# Mutating a minibinder against chorismate mutase

The target was chorismate mutase from the Terrabacteria group.

Target sequence: MGVRAVRGATTVEADTVEAIDKNVQELVSAMLERNSIHKDQLISILFTATPDLHAMFPAAAARALGLGDVPLMCAQELSIDGAVALCVRVMMHIEDDRARGEFHHVYLRGAVGLRDDLPD

Starting binder sequence: SARRRYLRTSRNMVKYYRKEVAGWYRKNGDEENLREVEEIMAEAEALMAKYAKGDDAAKAKIQALLKELDDHTDEVLAAQ

This is the structural model for those sequences.
Amino acid sequence: MGVRAVRGATTVEADTVEAIDKNVQELVSAMLERNSIHKDQLISILFTATPDLHAMFPAAAARALGLGDVPLMCAQELSIDGAVALCVRVMMHIEDDRARGEFHHVYLRGAVGLRDDLPD
Amino acid sequence: SARRRYLRTSRNMVKYYRKEVAGWYRKNGDEENLREVEEIMAEAEALMAKYAKGDDAAKAKIQALLKELDDHTDEVLAAQ
Repeated sequence: MGVRAVRGATTVEADTVEAIDKNVQELVSAMLERNSIHKDQLISILFTATPDLHAMFPAAAARALGLGDVPLMCAQELSIDGAVALCVRVMMHIEDDRARGEFHHVYLRGAVGLRDDLPD
Repeated sequence: SARRRYLRTSRNMVKYYRKEVAGWYRKNGDEENLREVEEIMAEAEALMAKYAKGDDAAKAKIQALLKELDDHTDEVLAAQ
């Protein structure tokens, strides 16, 4: 059984519990569904939030989805000039044997420009 | 700068709404909601231009319009 990683990101319209909880649940669900990941495959989920987000821990949205038994950690995202604001990023590590290129990394809402790490 | 970051995020959010929300209404023939969403996006983009030029009051108005677009997203997702 191998270890693989899936990335994702989304944004919120405002720094509120309602917006963060809704959009992070949307993102985590999409990452699981689009990659056909069962929760028992999850090793850990890391969340980063940009410094302009204060209302809640993004990991709480994953607990609301029933992922509370999975090791979850939140960290502050780097404060880089020109970076996307109001943004939550997610890294999932999973037990899986698929080739690295078979995974679907998920970029929603204001994070659509982060897909593929293309130059501006 | 915080202005550039907010503009980049807000523009990307409008790009998302245009593709996923307006696109859904167009695909499904919902002309009334399509017109409403297109008007909201056009107003938001005009305010973004003002904000880019230093009109700081425009930011709160942009946020309100993005919330309206987010409500439409909820309706589209519920309909799928």

All structures and binding changes were computed predictions, and none was confirmed by measurement.

## Round 1: N12Q/Y16F/E38Q

Predicted binding by the N12Q/Y16F/E38Q variant trailed that of its parent, the starting design. On binder helix 1, Asn12 had hydrogen-bonded to the backbone of target Gly110, and Tyr16 had rested against target Leu108, Arg109 and Val112. Binder Glu38, on helix 2, had no stable contact. The mutations lengthened an amide, removed a hydroxyl and neutralized a charge, but the variant could not be placed reliably on the target, leaving the cause unclear. The parent was kept.

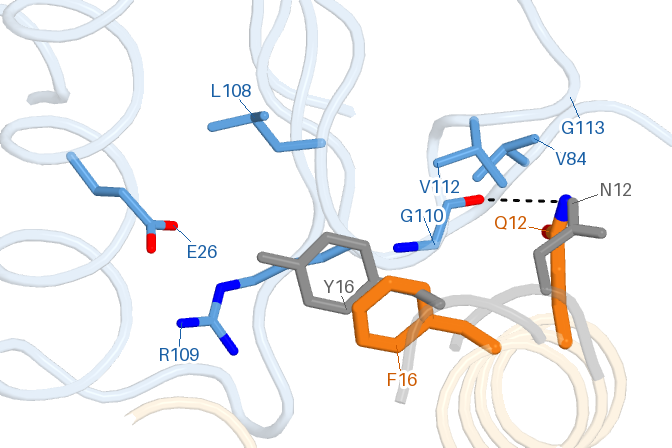
N12Q and Y16F near target Leu108, Arg109, Gly110 and Val112, with old side chains gray, new ones orange and target residues blue. Dashes in these pictures mark polar contacts in a single prediction; the description keeps to bonds found in a majority of the models.

## Round 2: N12Q/D74Q

The N12Q/D74Q variant was expected to bind more weakly than the parent and was dropped. Besides lengthening binder Asn12, it removed the charge with which Asp74, on binder helix 3, had formed a salt bridge to target Lys22. Either change could have disturbed a polar contact, but no dependable model of the complex emerged.

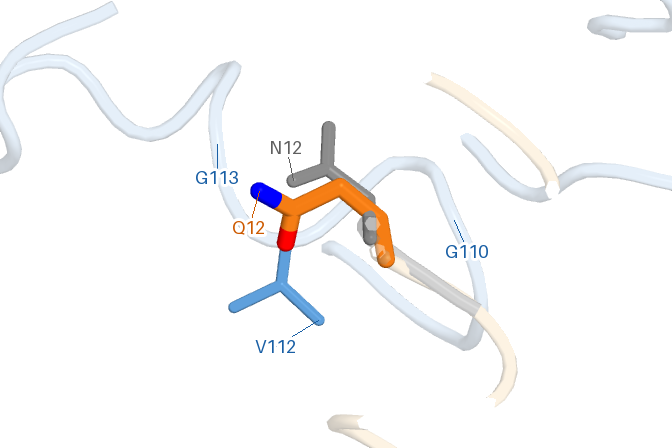
N12Q beside target Gly110, Val112 and Gly113.

## Round 3: N12Q/Y16F

Relative to the parent, N12Q/Y16F was predicted to disfavor complex formation, and the binder's position was again uncertain. This repeated round 1 without E38Q, so the two changes facing the target's Leu108 to Val112 stretch were enough to cause a setback. The starting design remained the parent.

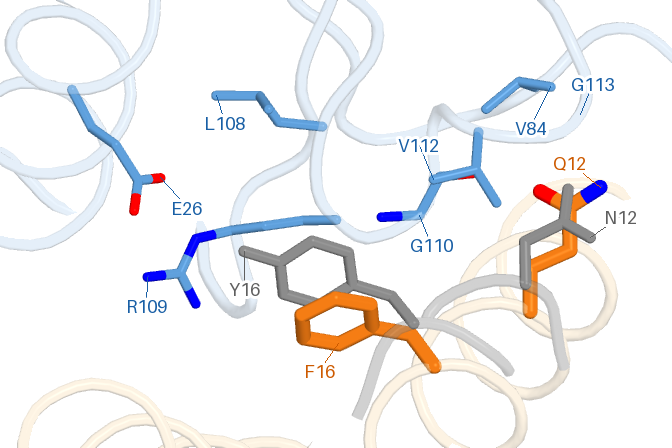
N12Q and Y16F with target Leu108, Arg109, Gly110 and Val112.

## Round 4: R8H/N12W/D74Q

In predicted binding, the R8H/N12W/D74Q variant was severely impaired. Binder Arg8, on helix 1, had hydrogen-bonded to the backbone of target Gly82, which the shorter histidine might not reach. The variant also put a bulky ring in place of the amide bonded to target Gly110 and neutralized the partner of target Lys22. With no trustworthy structure, these effects could not be separated, and none of the mutations was kept.

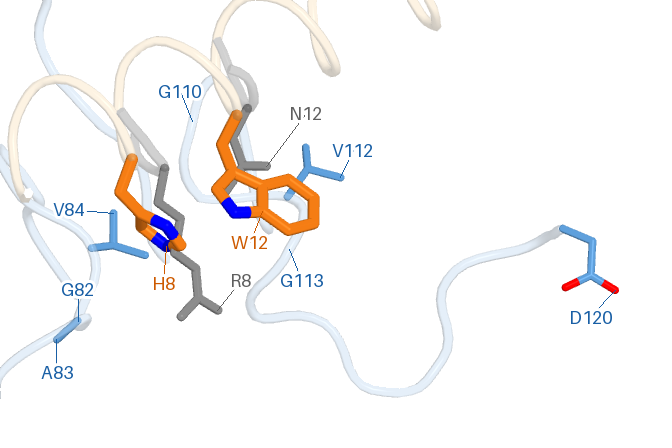
R8H and N12W near target Gly82, Val84 and Gly110.

## Round 5: N12Q/Y16F/T73Y

Predicted binding by the N12Q/Y16F/T73Y variant surpassed that of the parent. On binder helix 3, Thr73 had only grazed target Arg109, whereas Tyr73 packed against it. Binder Gln12 still touched target Gly110 but lacked the hydrogen bond, and Phe16 retained only target Arg109. Elsewhere, binder Met13 traded target Gly110 for Leu86, while binder Gln63 and Asp70 gained packing with target Ala14 and Glu13, respectively.

Only T73Y distinguished this variant from round 3, so it earned the credit in this background, plausibly because an aromatic ring offers arginine a broad surface to lie on. All three mutations entered the new parent.

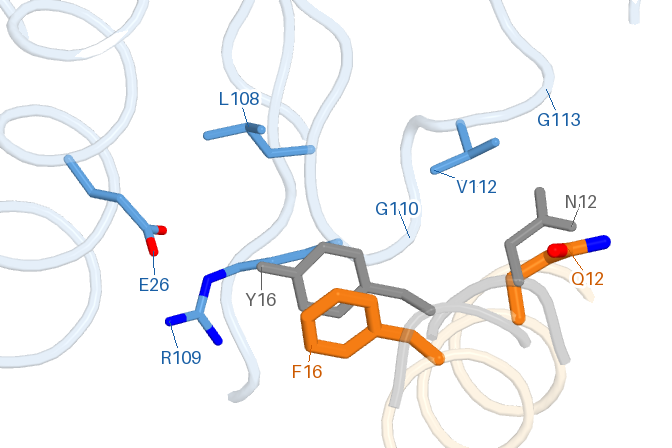
N12Q and Y16F alongside target Leu108, Arg109, Gly110 and Val112.

## Round 6: Q63L/D70E

The Q63L/D70E variant was expected to bind far more weakly than the parent. On binder helix 3, Gln63 had touched target Ala14, and Asp70 had formed salt bridges to target Lys22 and Arg109 while lying near the like-charged Glu13. Glutamate kept the charge but added length, perhaps fitting this cluster poorly, and leucine removed a polar amide. No reliable complex was available to tell which mattered, and the parent stood.

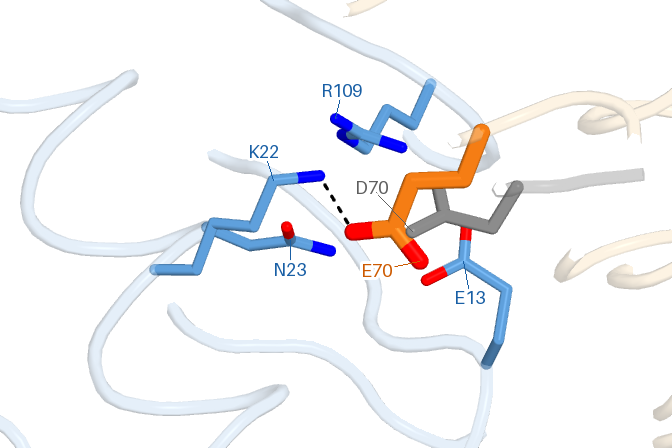
D70E among target Glu13, Lys22, Asn23 and Arg109.

## Round 7: Q12G/K67A

Relative to the parent, Q12G/K67A was predicted to disfavor complex formation and was discarded. Without a side chain, binder Gly12 merely brushed target Arg109, Gly110 and Val112. On binder helix 3, Ala67 lost the faint contact of Lys67 with target Glu13. Binder Arg8 gained a salt bridge to target Asp117, but binder Tyr6 and Met13 both left target Leu86. Reduced packing, or glycine's tendency to destabilize helices, may have outweighed the gain.

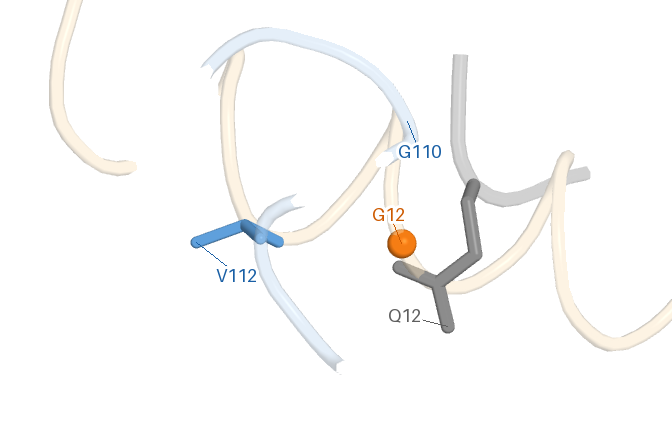
Q12G next to target Gly110 and Val112.

## Round 8: S1N/R5Y/T9M

Binding by the S1N/R5Y/T9M variant was computed to be greatly impaired. On binder helix 1, Thr9 had nestled against target Thr11 and Ala85 and hydrogen-bonded to the Ala85 backbone, while Arg5 had leaned on target Ala83. The binder's terminal Ser1 had hardly reached target Asp81. Methionine lacks threonine's hydroxyl and needs more room, making T9M a reasonable suspect, though it was not isolated and the bound arrangement was unresolved. The parent was retained.

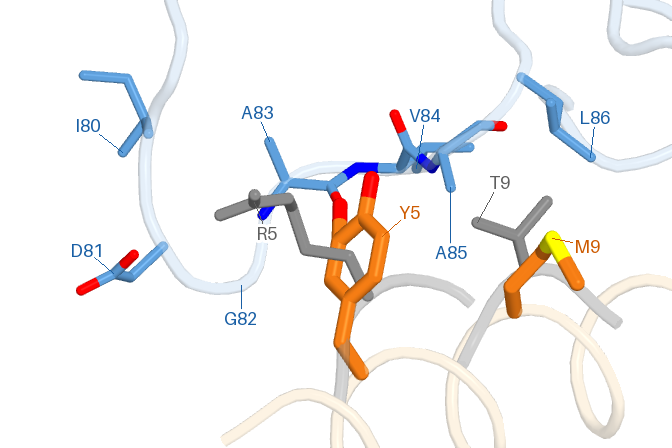
R5Y and T9M along the target loop from Ile80 to Leu86.

## Round 9: R5I/M13L

Predicted binding by the R5I/M13L variant fell far behind that of the parent. Binder Arg5 had contacted target Ala83, and Met13, further along helix 1, had contacted target Val12, Glu13 and Leu86. Both long, flexible side chains became shorter and branched, possibly following these loops less well. The variant found no convincing placement and was set aside.

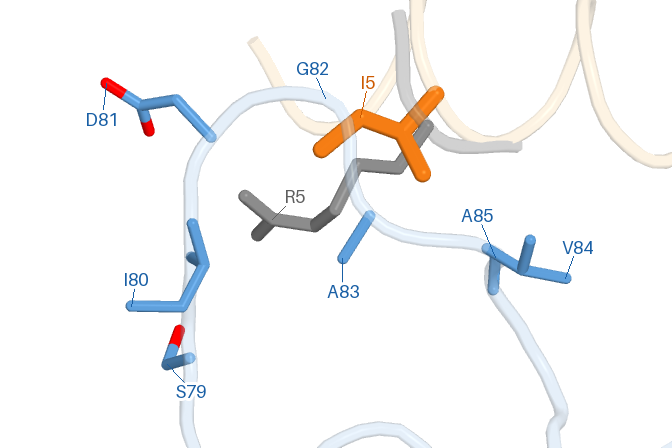
R5I beside the target loop from Ser79 to Ala85.

## Round 10: R4E/D74Q

The R4E/D74Q variant was expected to bind much more strongly than the parent, and replaced it. On binder helix 1, Arg4 had formed a salt bridge with target Asp81, whereas Glu4 made no lasting contact. Binder Gln74 packed against target Lys22 in place of the Asp74 salt bridge. Meanwhile, binder Phe16 gained target Leu108 and Val112, and binder Met13 exchanged target Leu86 for Arg109.

Two salt bridges thus disappeared in a better design. Fuller packing around target Arg109 may have compensated, although the contacts did not clearly explain so large a gain. Neither mutation was tested alone, and D74Q had appeared in two losing variants.

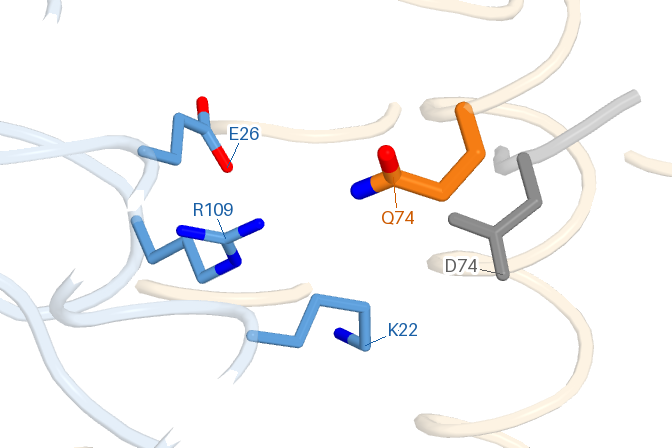
D74Q with target Lys22, Glu26 and Arg109.

## Round 11: T9F/Q12V

Relative to the parent, T9F/Q12V was predicted to strongly disfavor complex formation. Binder Phe9 touched target Thr11, Ala85 and Leu86 but lost threonine's contact with Val84 and its bond to the Ala85 backbone. Binder Val12 still met target Gly110. Binder Arg5 left target Ala83, and binder Met13 left target Glu13 and Arg109, suggesting that the large ring may have displaced helix 1. Neither mutation was carried forward.

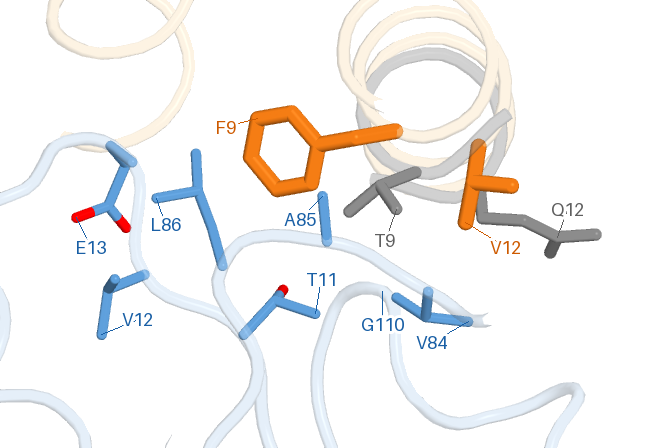
T9F and Q12V near target Thr11, Ala85, Leu86 and Gly110.

## Round 12: E4R/D70S

In predicted binding, the E4R/D70S variant was heavily impaired, so the parent stayed. Binder position 4, which had no steady partner, returned to arginine, and Ser70 lacked the charge that had paired with target Lys22 and Arg109. Losing that charge or undoing half of round 10 could each have contributed, but the complex was too uncertain to interpret.

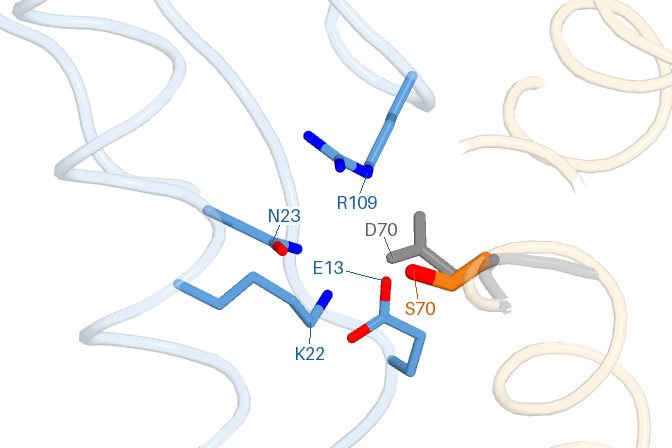
D70S, overlaid on the parent's pose, with target Glu13, Lys22 and Arg109.

## Round 13: F16Y/R26E/Y73D

Predicted binding by the F16Y/R26E/Y73D variant trailed that of the parent by a wide margin. Binder Phe16 had covered target Leu108, Arg109 and Val112, while Tyr73 had lain against target Arg109 and hydrogen-bonded to target Glu26. Arg26, on binder helix 1, had no regular contact. Y73D removed the ring that helped in round 5 and may have set an acid near target Glu26. This was a likely liability, though unisolated and without a credible structure to support it. The variant was dropped.

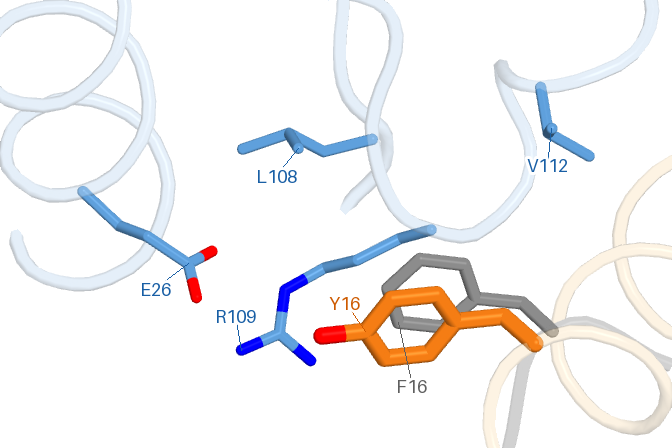
F16Y near target Glu26, Leu108, Arg109 and Val112.

## Round 14: S10Y/K53A

The S10Y/K53A variant was expected to bind more strongly than the parent and took its place. On binder helix 1, Ser10 had no stable contact, and Tyr10 only skimmed target Leu86. Position 53, on binder helix 2, had no steady partner before or after. The clearer change was at binder Tyr6, which gained a hydrogen bond to target Asp52 and packing with Asp52 and Ala85, while binder Gln63 left target Ala14. The benefit may therefore have been indirect, and could not be assigned to either mutation.

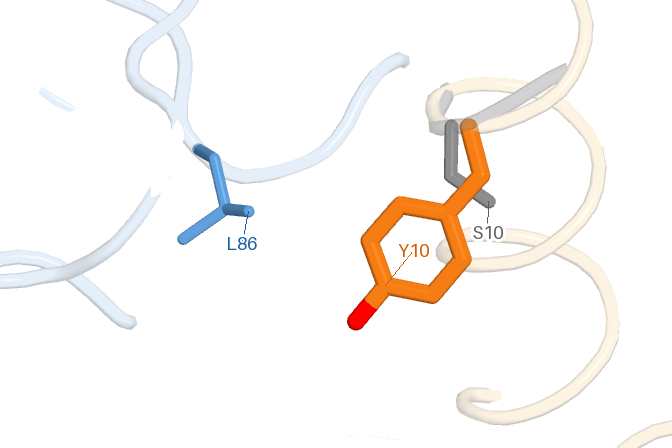
S10Y beside target Leu86.

## Round 15: Y6W/L66K

Relative to the parent, Y6W/L66K was predicted to sharply disfavor complex formation and was rejected. Binder Tyr6 had sat against target Asp52, Ala85 and Leu86, and the larger tryptophan lacked its hydroxyl for bonding to Asp52. On binder helix 3, Leu66 had packed against target Glu13. Lysine might have paired with that acid, but no well-defined complex emerged to show it.

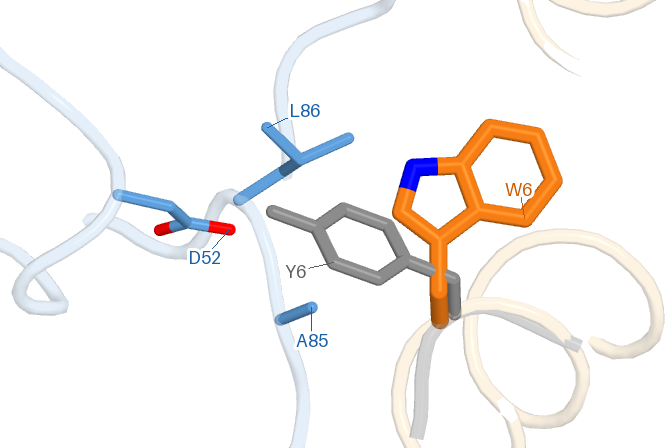
Y6W, superimposed on the parent's pose, with target Asp52, Ala85 and Leu86.

## Round 16: R5K/D70F

Binding by the R5K/D70F variant was modelled as greatly impaired. Binder Lys5 kept target Ala83, added Val84 and Ala85, and hydrogen-bonded to the Ile80 backbone. Binder Phe70 touched target Glu13, Glu18, Lys22 and Asn23, but both salt bridges of Asp70 were gone, and binder Gln74 lost target Lys22. A nonpolar ring probably suited this charged patch poorly, however much surface it touched. The parent was kept.

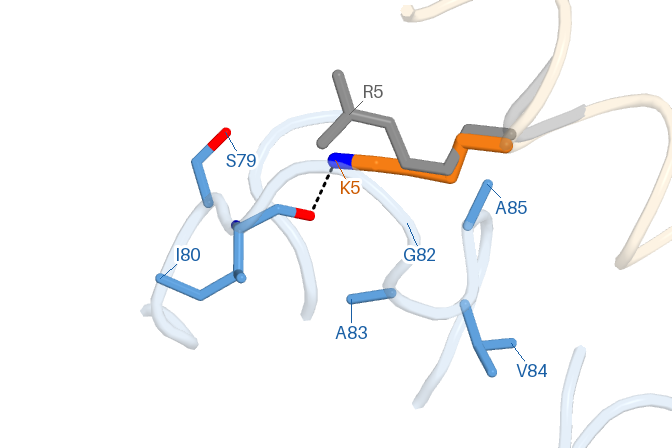
R5K near target Ile80, Ala83, Val84 and Ala85.

## Round 17: F16S/D70E

Predicted binding by the F16S/D70E variant trailed that of the parent. The small binder Ser16 kept target Arg109 but lost the hydrophobic Leu108 and Val112. Binder Glu70 preserved both salt bridges, yet now lay near the negative charge of target Glu26 as well as Glu13. Binder Tyr17 also lost its hydrogen bond to target Glu13, and binder Leu66 its packing there. Poorer packing and added repulsion were both plausible causes, and neither mutation was adopted.

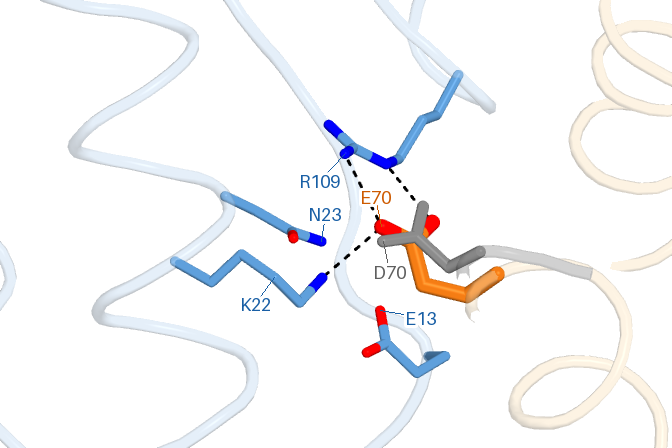
D70E with target Glu13, Lys22, Asn23 and Arg109.

## Round 18: Q12N/A53K/D70S

The Q12N/A53K/D70S variant was expected to bind more weakly than the parent. Binder Asn12 recovered its bond to the target Gly110 backbone, and Lys53 had no stable contact. Binder Ser70 hydrogen-bonded to target Glu13, Lys22 and Arg109, perhaps an inadequate substitute for the salt bridges. Hydrogen bonds from binder Tyr6 to target Asp52 and from binder Tyr73 to target Glu26 also vanished. The parent stood.

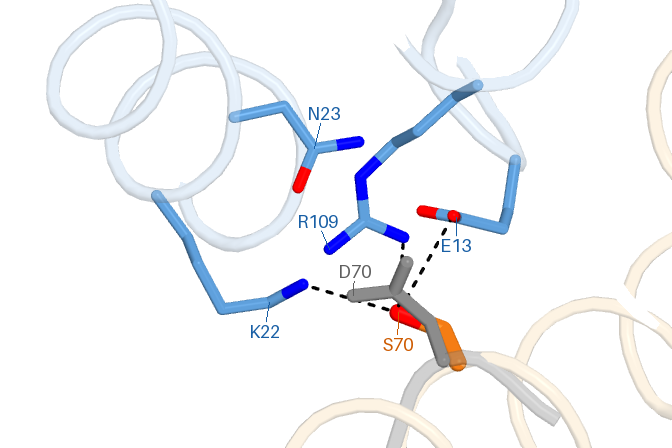
D70S among target Glu13, Lys22, Asn23 and Arg109.

## What the predictions favored

The best design came from round 14. It carried R4E/S10Y/N12Q/Y16F/K53A/T73Y/D74Q, had a confidently modelled interface and was predicted to bind far better than the starting design.

Final binder sequence: SARERYLRTYRQMVKFYRKEVAGWYRKNGDEENLREVEEIMAEAEALMAKYAAGDDAAKAKIQALLKELDDHYQEVLAAQ

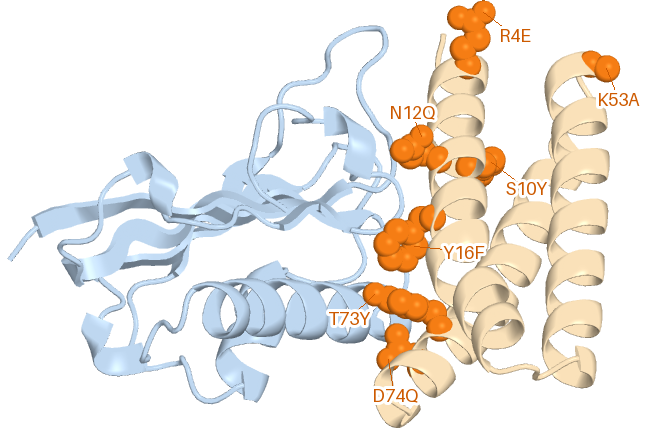
The final complex, with the target pale blue, the binder pale orange and side chains that differ from the start as orange spheres.

Binder helices 1 and 3 carried the interface. Because mutations came in groups, most preferences at single positions remained inferences. On helix 1, the predictions favored a small hydroxyl-bearing Thr9 at the target Ala85 backbone, Tyr6 reaching target Asp52, and a flexible Met13 and aromatic Phe16 around target Arg109. Binder Arg5 and Arg8 met the target's Gly82 and Ala83 loop, and binder Tyr17 bonded to target Glu13. Binder Gln12 covered target Gly110, where a hydrogen bond appeared dispensable.

On binder helix 3, they favored the aromatic Tyr73 against target Arg109, the best-supported single gain, and the short, acidic Asp70 bridging target Lys22 and Arg109. Binder Gln63 and Leu66 packed against target Glu13, and a neutral Gln74 sufficed beside target Lys22.

Every variant that replaced binder Asp70 fared worse. The predictions likewise went against variants with larger side chains at binder positions 6 or 9, glycine or tryptophan at 12, leucine at 13, or no ring at 16 or 73.